The target is Cullin-3: MSVLEEGLVIMMLGERVRKARQKVAAKQGESDPERKETRQKVDDDRKHEIEAAIVRIMKSRKKMQHNVLVAEVTQQLKARFLPSPVVIKKRIEGLIEREYLARTPEDRKVYTYVA

The starting binder is a nanobody, numbered sequentially along its chain: QVQLQESGGGLVQAGGSLRLSCAASERIVRYYAMGWFRQGPGKEREFAAAILPITDKTYYADSVKGRFTISRDNDKNTVYLQMNSLKPDDTAVYYCAAGENLKPSEVSKLEKYSYWGQGTQVTVSS

Structure prediction before any mutation:
Amino acid sequence: MSVLEEGLVIMMLGERVRKARQKVAAKQGESDPERKETRQKVDDDRKHEIEAAIVRIMKSRKKMQHNVLVAEVTQQLKARFLPSPVVIKKRIEGLIEREYLARTPEDRKVYTYVA
Amino acid sequence: QVQLQESGGGLVQAGGSLRLSCAASERIVRYYAMGWFRQGPGKEREFAAAILPITDKTYYADSVKGRFTISRDNDKNTVYLQMNSLKPDDTAVYYCAAGENLKPSEVSKLEKYSYWGQGTQVTVSS
Repeated sequence: MSVLEEGLVIMMLGERVRKARQKVAAKQGESDPERKETRQKVDDDRKHEIEAAIVRIMKSRKKMQHNVLVAEVTQQLKARFLPSPVVIKKRIEGLIEREYLARTPEDRKVYTYVA
Repeated sequence: QVQLQESGGGLVQAGGSLRLSCAASERIVRYYAMGWFRQGPGKEREFAAAILPITDKTYYADSVKGRFTISRDNDKNTVYLQMNSLKPDDTAVYYCAAGENLKPSEVSKLEKYSYWGQGTQVTVSS
């Protein structure tokens, strides 16, 4: 099984040349079944790594504000890949739905670990 | 697509042990909730055990708690059910199942699992 394509390729490129290459690569990846499948597999692996990092941090800290959690997840993963804050938020929301985490009643941007 | 293949069933005397294995055709064991269900003669399929991803939190039916242990090996993409102190009432076809994004309250619900194996027969003689 695989993958979400866009994040990895985007991060390898910058400026106009990188942006143009990103656009071509993303378009080519979407039309090429083998490249699309590989990108989906990478994205699935990265989804798991982000979720594991979130849970590891929250299991240790017990309670954290959203922005602090995003910063700590980013710090732990940066040597392997740079997770986007949007993707981290999506993973947090999924973990809340799956009852690994909960929001506090007093502040919805504060999370607690569910043992 | 995703295929699950159980193995390790057979005939065993009461008090004995068996270990069931469930191999997945795709790399899903580390991401999905994995469960074991069983169907005895003339009975409906019922929950036996489950393991959630990330924390490896495990859940057991009361009838097997303390005797059965679910575990997984993410590198081998395989889930196990170690069954000890087997009783004749444990005689059943055992099914491996996989479900995405399950909550703890859902692990015992058959309809929450999207992928199922063909089952392996376990027969416990008295």

All structures and effects on binding described here are computed, and none has been measured.

The first variant carries K103W in the binder's CDR3, where the lysine rests against target residues R98 and E99. The mutation is predicted to be severely damaging, so the starting design remains the running best. No reliable binding arrangement emerges for the variant. A bulky, uncharged indole may be a poor substitute for a flexible, positive side chain here, but there are no contacts to confirm this.

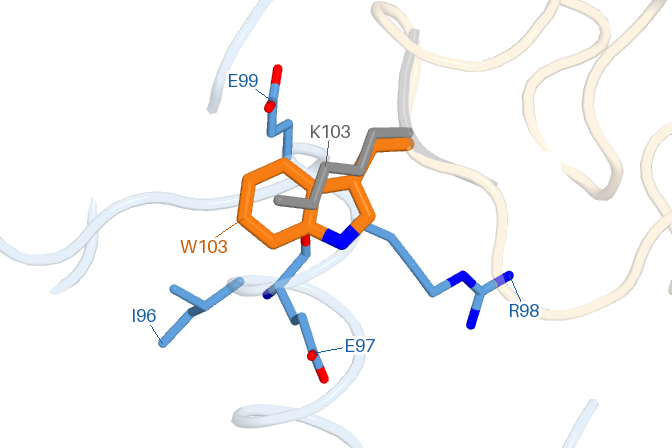
K103W laid onto the earlier design's pose, with the old side chain in gray, the new one in orange and target residues I96, E97, R98 and E99 in blue. In every panel, a dashed line is a polar contact in that particular model; the description keeps to bonds found in a majority of the models.

In CDR2, I54M replaces an isoleucine that sits against target E51, V55 and Y100. This mutation is predicted to strengthen binding and is carried forward. Methionine keeps those partners and also reaches target A52, suggesting that a longer, unbranched chain follows the helix surface better. Elsewhere, binder K57 gains a hydrogen bond to the backbone of target V114, binder N101 gains one to target R98, and binder K103 moves from target E99 to E97. Binder R27 and Y31 give up their salt bridge and hydrogen bond, respectively, with target D45.

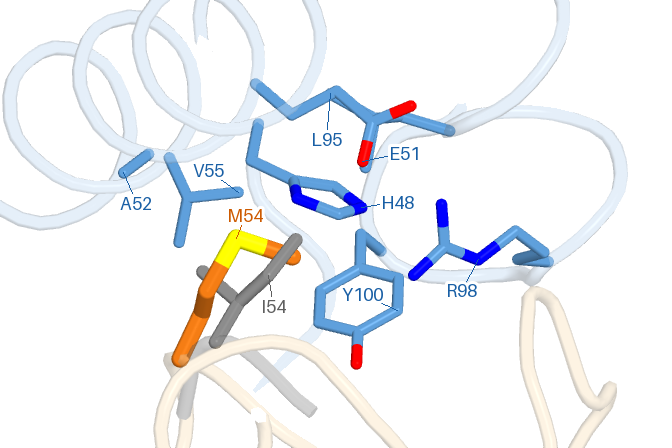
I54M among target residues including E51, A52, V55 and Y100.

The neighboring binder residue, T55, touches target Y100 and Y113, and T55N turns it into asparagine. The variant outperforms the running best in silico and takes its place, so later variants carry both I54M and T55N. Asparagine stays against target Y100 but leaves Y113, while binder K57 recovers a hydrogen bond to the backbone of target A115 that the starting design also has. The benefit may therefore be indirect: asparagine accommodates turn conformations more readily than threonine and could let the loop settle.

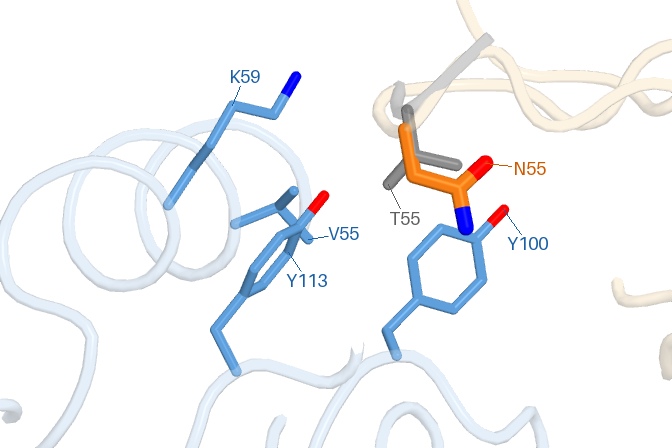
T55N with target V55, K59, Y100 and Y113.

K103Y returns to the CDR3 lysine, which now lies against target E97 and forms a salt bridge with it. The result is a predicted loss. Tyrosine hydrogen-bonds to target E97 and contacts both E97 and R98, but the salt bridge is gone, as is the bond from binder K57 to target V114. A neutral hydroxyl probably cannot replace a positive charge beside this glutamate.

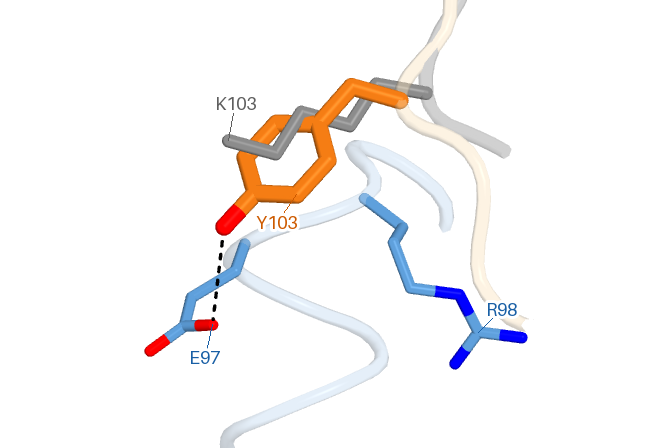
K103Y beside target E97 and R98.

P53V alters a CDR2 proline whose backbone hydrogen-bonds to target Y100. It is predicted to weaken binding greatly. Valine finds no lasting contact with the target, and the nanobody shifts. New contacts form from binder R30 to target A52 and from binder N55 to target Y113, but the running best's hydrogen bonds from the binder's M54 backbone, K57 and E100 to target K59, V114 and H48, respectively, disappear. Proline's ring restricts the backbone and likely holds CDR2 in a shape its neighbors depend on.

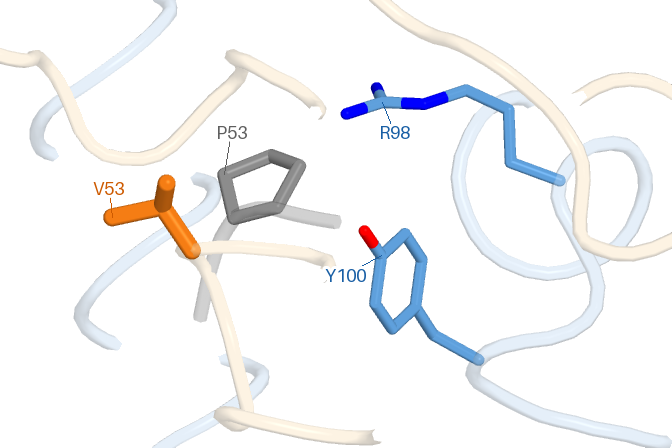
P53V near target R98 and Y100.

Binder L52, also in CDR2, only grazes target Y100, and L52D gives it a negative charge. A large predicted loss follows. Aspartate presses against target Y100 and hydrogen-bonds to it, but the binder moves: its P53 and N55 lose their contacts with that tyrosine, and its M54 backbone lets go of target K59. Satisfying the carboxylate seems to pull the loop out of place, at a cost that new contacts from binder N55 and K103 do not repay.

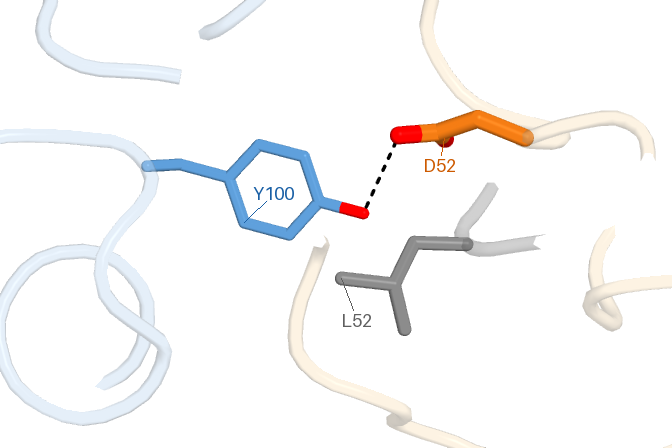
L52D next to target Y100.

M54R puts arginine in place of the binder methionine that lies across target E51, A52, V55 and Y100 and bonds through its backbone to target K59. The variant underperforms badly in silico, and its placement on the target is too uncertain to read contacts from. Although target E51 offers an opposite charge, the rest of the patch is largely nonpolar and probably cannot accommodate a bulky, strongly hydrated guanidinium group.

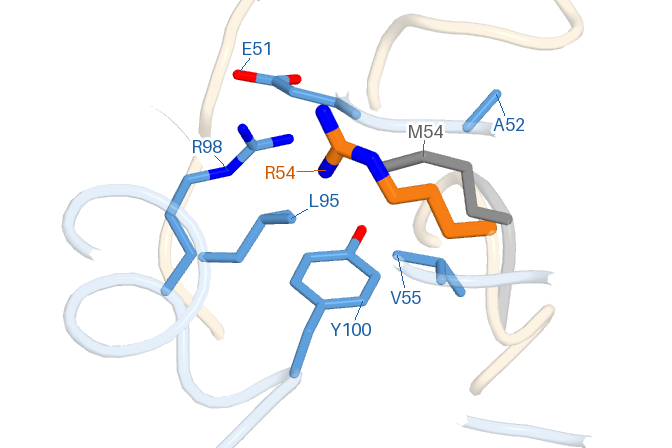
M54R laid onto the earlier design's pose, with target E51, A52, V55, L95, R98 and Y100.

In CDR3, N101 leans on target R98 and hydrogen-bonds to it. N101I, which swaps its amide for a branched hydrocarbon, is predicted to be highly damaging. Isoleucine still touches R98, with a hydrogen bond now made through the backbone. Binder K103 slips from target E97 toward R98, while binder Y31 and Y32 pick up contacts with target A52 and H48. The contact changes look modest for so large an effect, but a nonpolar group plausibly fits poorly in these charged surroundings.

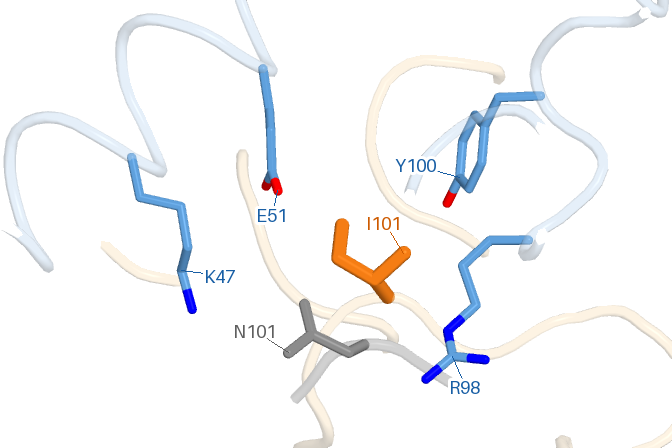
N101I with target K47, E51, R98 and Y100.

N101L exchanges the same binder asparagine, the partner of target R98, for leucine. This too brings a large predicted loss, and no trustworthy bound structure is obtained. Leucine is close to asparagine in shape and lacks isoleucine's branch next to the backbone, so together these variants point to the missing polar amide as the likely cause.

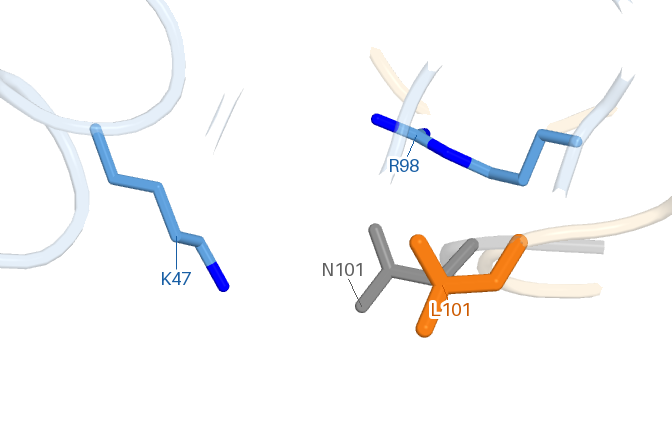
N101L near target K47 and R98.

Further along CDR3, P104K replaces a proline that rests on target E99. The mutation is predicted to weaken binding. Lysine hardly reaches the glutamate and forms no salt bridge, and binder K57 loses its hydrogen bond to target V114. Nearby opposite charges do not necessarily pair, and the compact, rigid proline probably presents a better surface here.

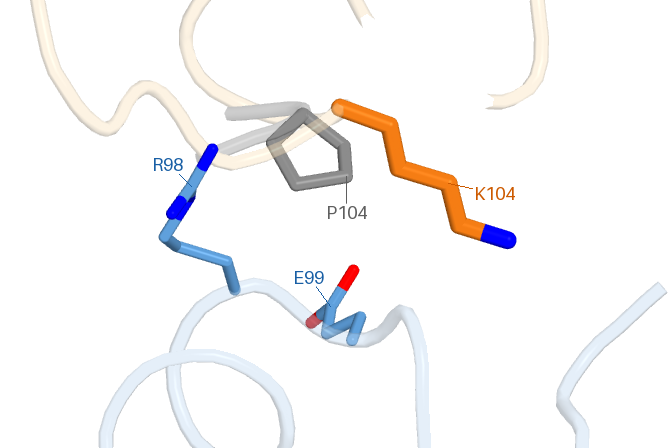
P104K beside target R98 and E99.

In CDR1, Y31L changes a tyrosine that lies against target H48. The variant underperforms the running best in silico. Leucine keeps the H48 contact, but hydrogen bonds are lost between the binder's M54 backbone and target K59 and between binder E100 and target H48. The local contact does not explain the result; leucine's shape may disturb how the other loops sit.

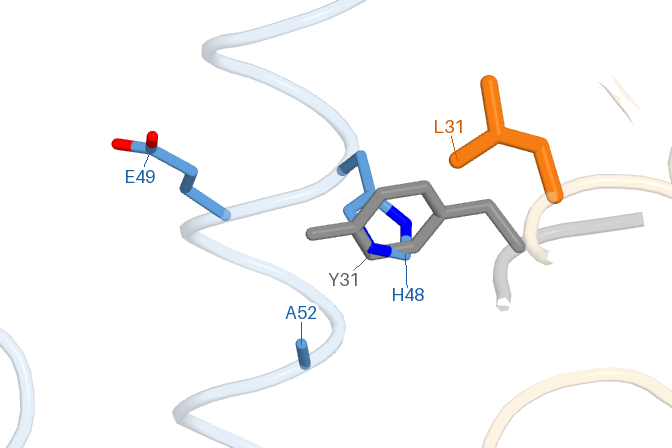
Y31L with target H48, E49 and A52.

Y31H places a smaller, polar ring at the same binder position facing target H48. It is predicted to be tolerated, with no clear gain, so the running best keeps its tyrosine. Histidine also rests on H48, and the other contacts hold. Tyrosine's hydroxyl and larger ring appear to be dispensable.

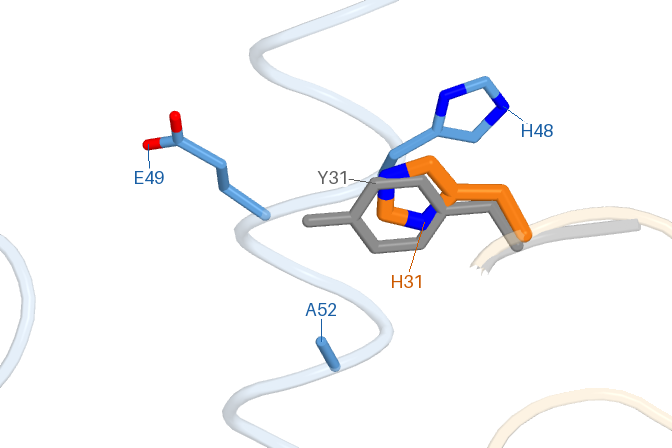
Y31H with target H48, E49 and A52.

Binder L102 in CDR3 makes only glancing contact with target R98. Replacing it with aspartate, L102D, is predicted to be damaging. The new residue forms a salt bridge with R98 and both touches and hydrogen-bonds to target Y100. However, binder N101 loses its hold on R98, and binder E100 loses its hydrogen bond to target H48. The aspartate may compete with N101 for the same arginine, displacing a more useful interaction.

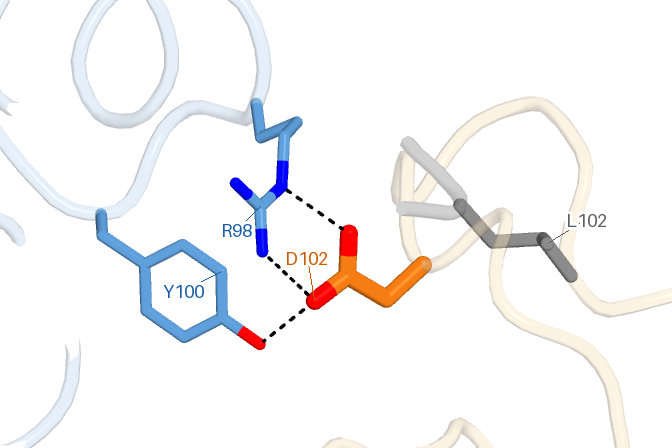
L102D near target R98 and Y100.

P53E introduces glutamate at the CDR2 proline whose backbone bonds to target Y100. The predicted loss is large. Glutamate makes a salt bridge with target R98, and binder R27 regains one with target D45, yet the bond to Y100 goes, along with the hydrogen bonds to target K59, V114 and H48. Valine loses the same bonds, which suggests that removing proline is the shared problem.

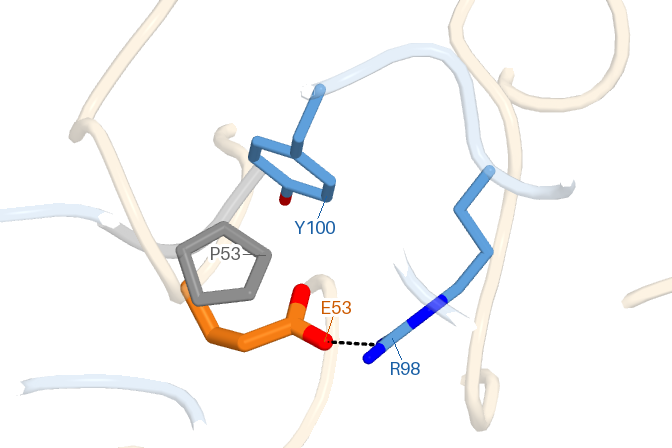
P53E beside target R98 and Y100.

With L52F, an aromatic ring replaces the binder leucine at the edge of target Y100. Predicted binding is essentially unchanged, and the mutation is not kept. Phenylalanine likewise just brushes the tyrosine, and the other contacts stay as they are. Set beside L52D, this suggests that the position accepts extra nonpolar bulk more easily than a negative charge.

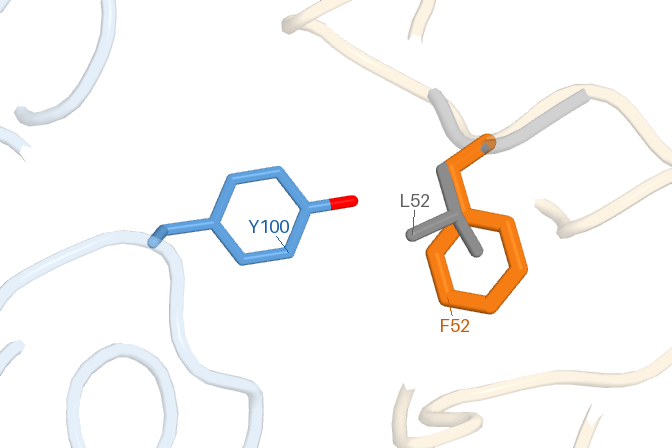
L52F next to target Y100.

Y31G removes the CDR1 side chain that lies on target H48. The mutation is predicted to be tolerated, leaving the running best in place. Glycine has little contact with H48, binder E100 loses its hydrogen bond to that histidine, and binder N101 gains one to target K47. Packing from position 31 apparently contributes little, or the new bond compensates. Either way, the predicted loss with leucine is unlikely to come simply from removing the ring.

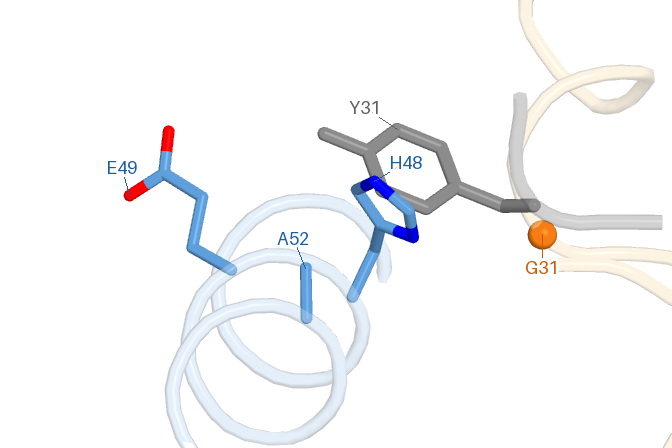
Y31G with target H48, E49 and A52.

K103R substitutes arginine for the binder lysine paired with target E97. The variant performs about as well as the running best in silico and is not carried forward. Arginine preserves the salt bridge and lies against target R98. Given the predicted losses with tyrosine and tryptophan, a positive charge on a flexible chain seems to be what matters here.

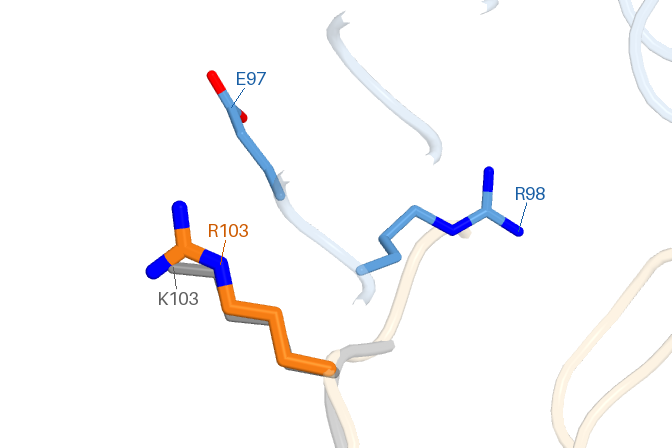
K103R beside target E97 and R98.

P53D puts aspartate in place of the binder proline that bonds through its backbone to target Y100. It is predicted to weaken binding sharply. Aspartate forms a salt bridge with target R98, and binder L52, N55 and K103 add contacts. But the backbone bond to Y100 is lost, binder M54 parts from target A52 and K59, and binder K57 parts from target V114. As with valine and glutamate, the likely cost is the loop shape that proline supports.

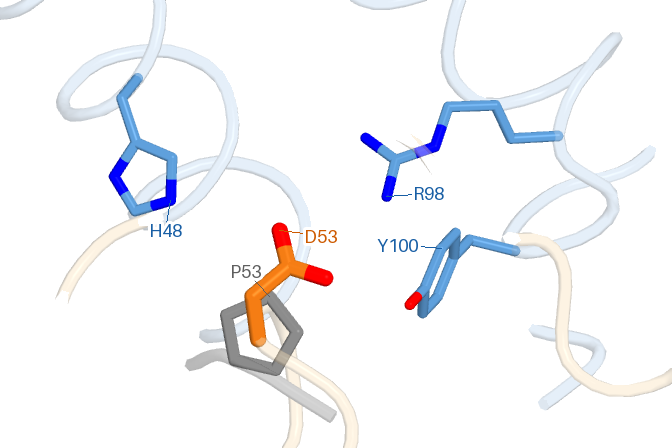
P53D with target H48, R98 and Y100, the old binder laid onto the new pose.

The best design overall carries I54M and T55N. It outperforms the starting nanobody in silico, and its interface is predicted with confidence.

Its sequence is: QVQLQESGGGLVQAGGSLRLSCAASERIVRYYAMGWFRQGPGKEREFAAAILPMNDKTYYADSVKGRFTISRDNDKNTVYLQMNSLKPDDTAVYYCAAGENLKPSEVSKLEKYSYWGQGTQVTVSS

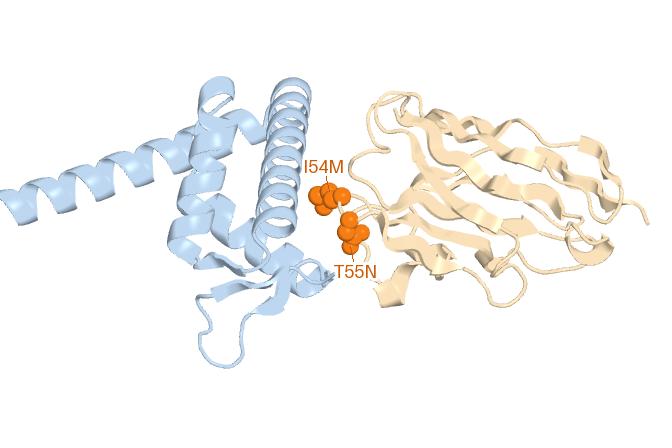
The whole final complex, with Cullin-3 in pale blue, the nanobody in pale orange and the side chains from I54M and T55N as orange spheres.

Against this face of Cullin-3, the predictions favor an interface carried by CDR2 and CDR3. In CDR2, they favor proline at 53, bonded through its backbone to target Y100, and a flexible, nonpolar methionine at 54 lying across target E51, A52, V55 and Y100. Asparagine is preferred to threonine at 55, with binder K57 reaching the backbone of target V114 and A115. Binder position 52 accepts either leucine or phenylalanine.

In CDR3, the predictions favor a polar asparagine at 101 against target R98, lysine or arginine at 103 to pair with target E97, and proline at 104 on target E99. Binder E100 engages target K47 and H48, although no variant tests it. CDR1 position 31 is more forgiving, accepting tyrosine, histidine or glycine, though not leucine.

The predictions argue against replacing the binder's prolines at 53 and 104, and against arginine at 54, branched hydrocarbons at 101, aromatic rings at 103 and acidic residues at 52, 53 or 102. Each of those acidic residues makes a new hydrogen bond or salt bridge and still gives a predicted loss, so a new contact should be weighed against the ones it displaces.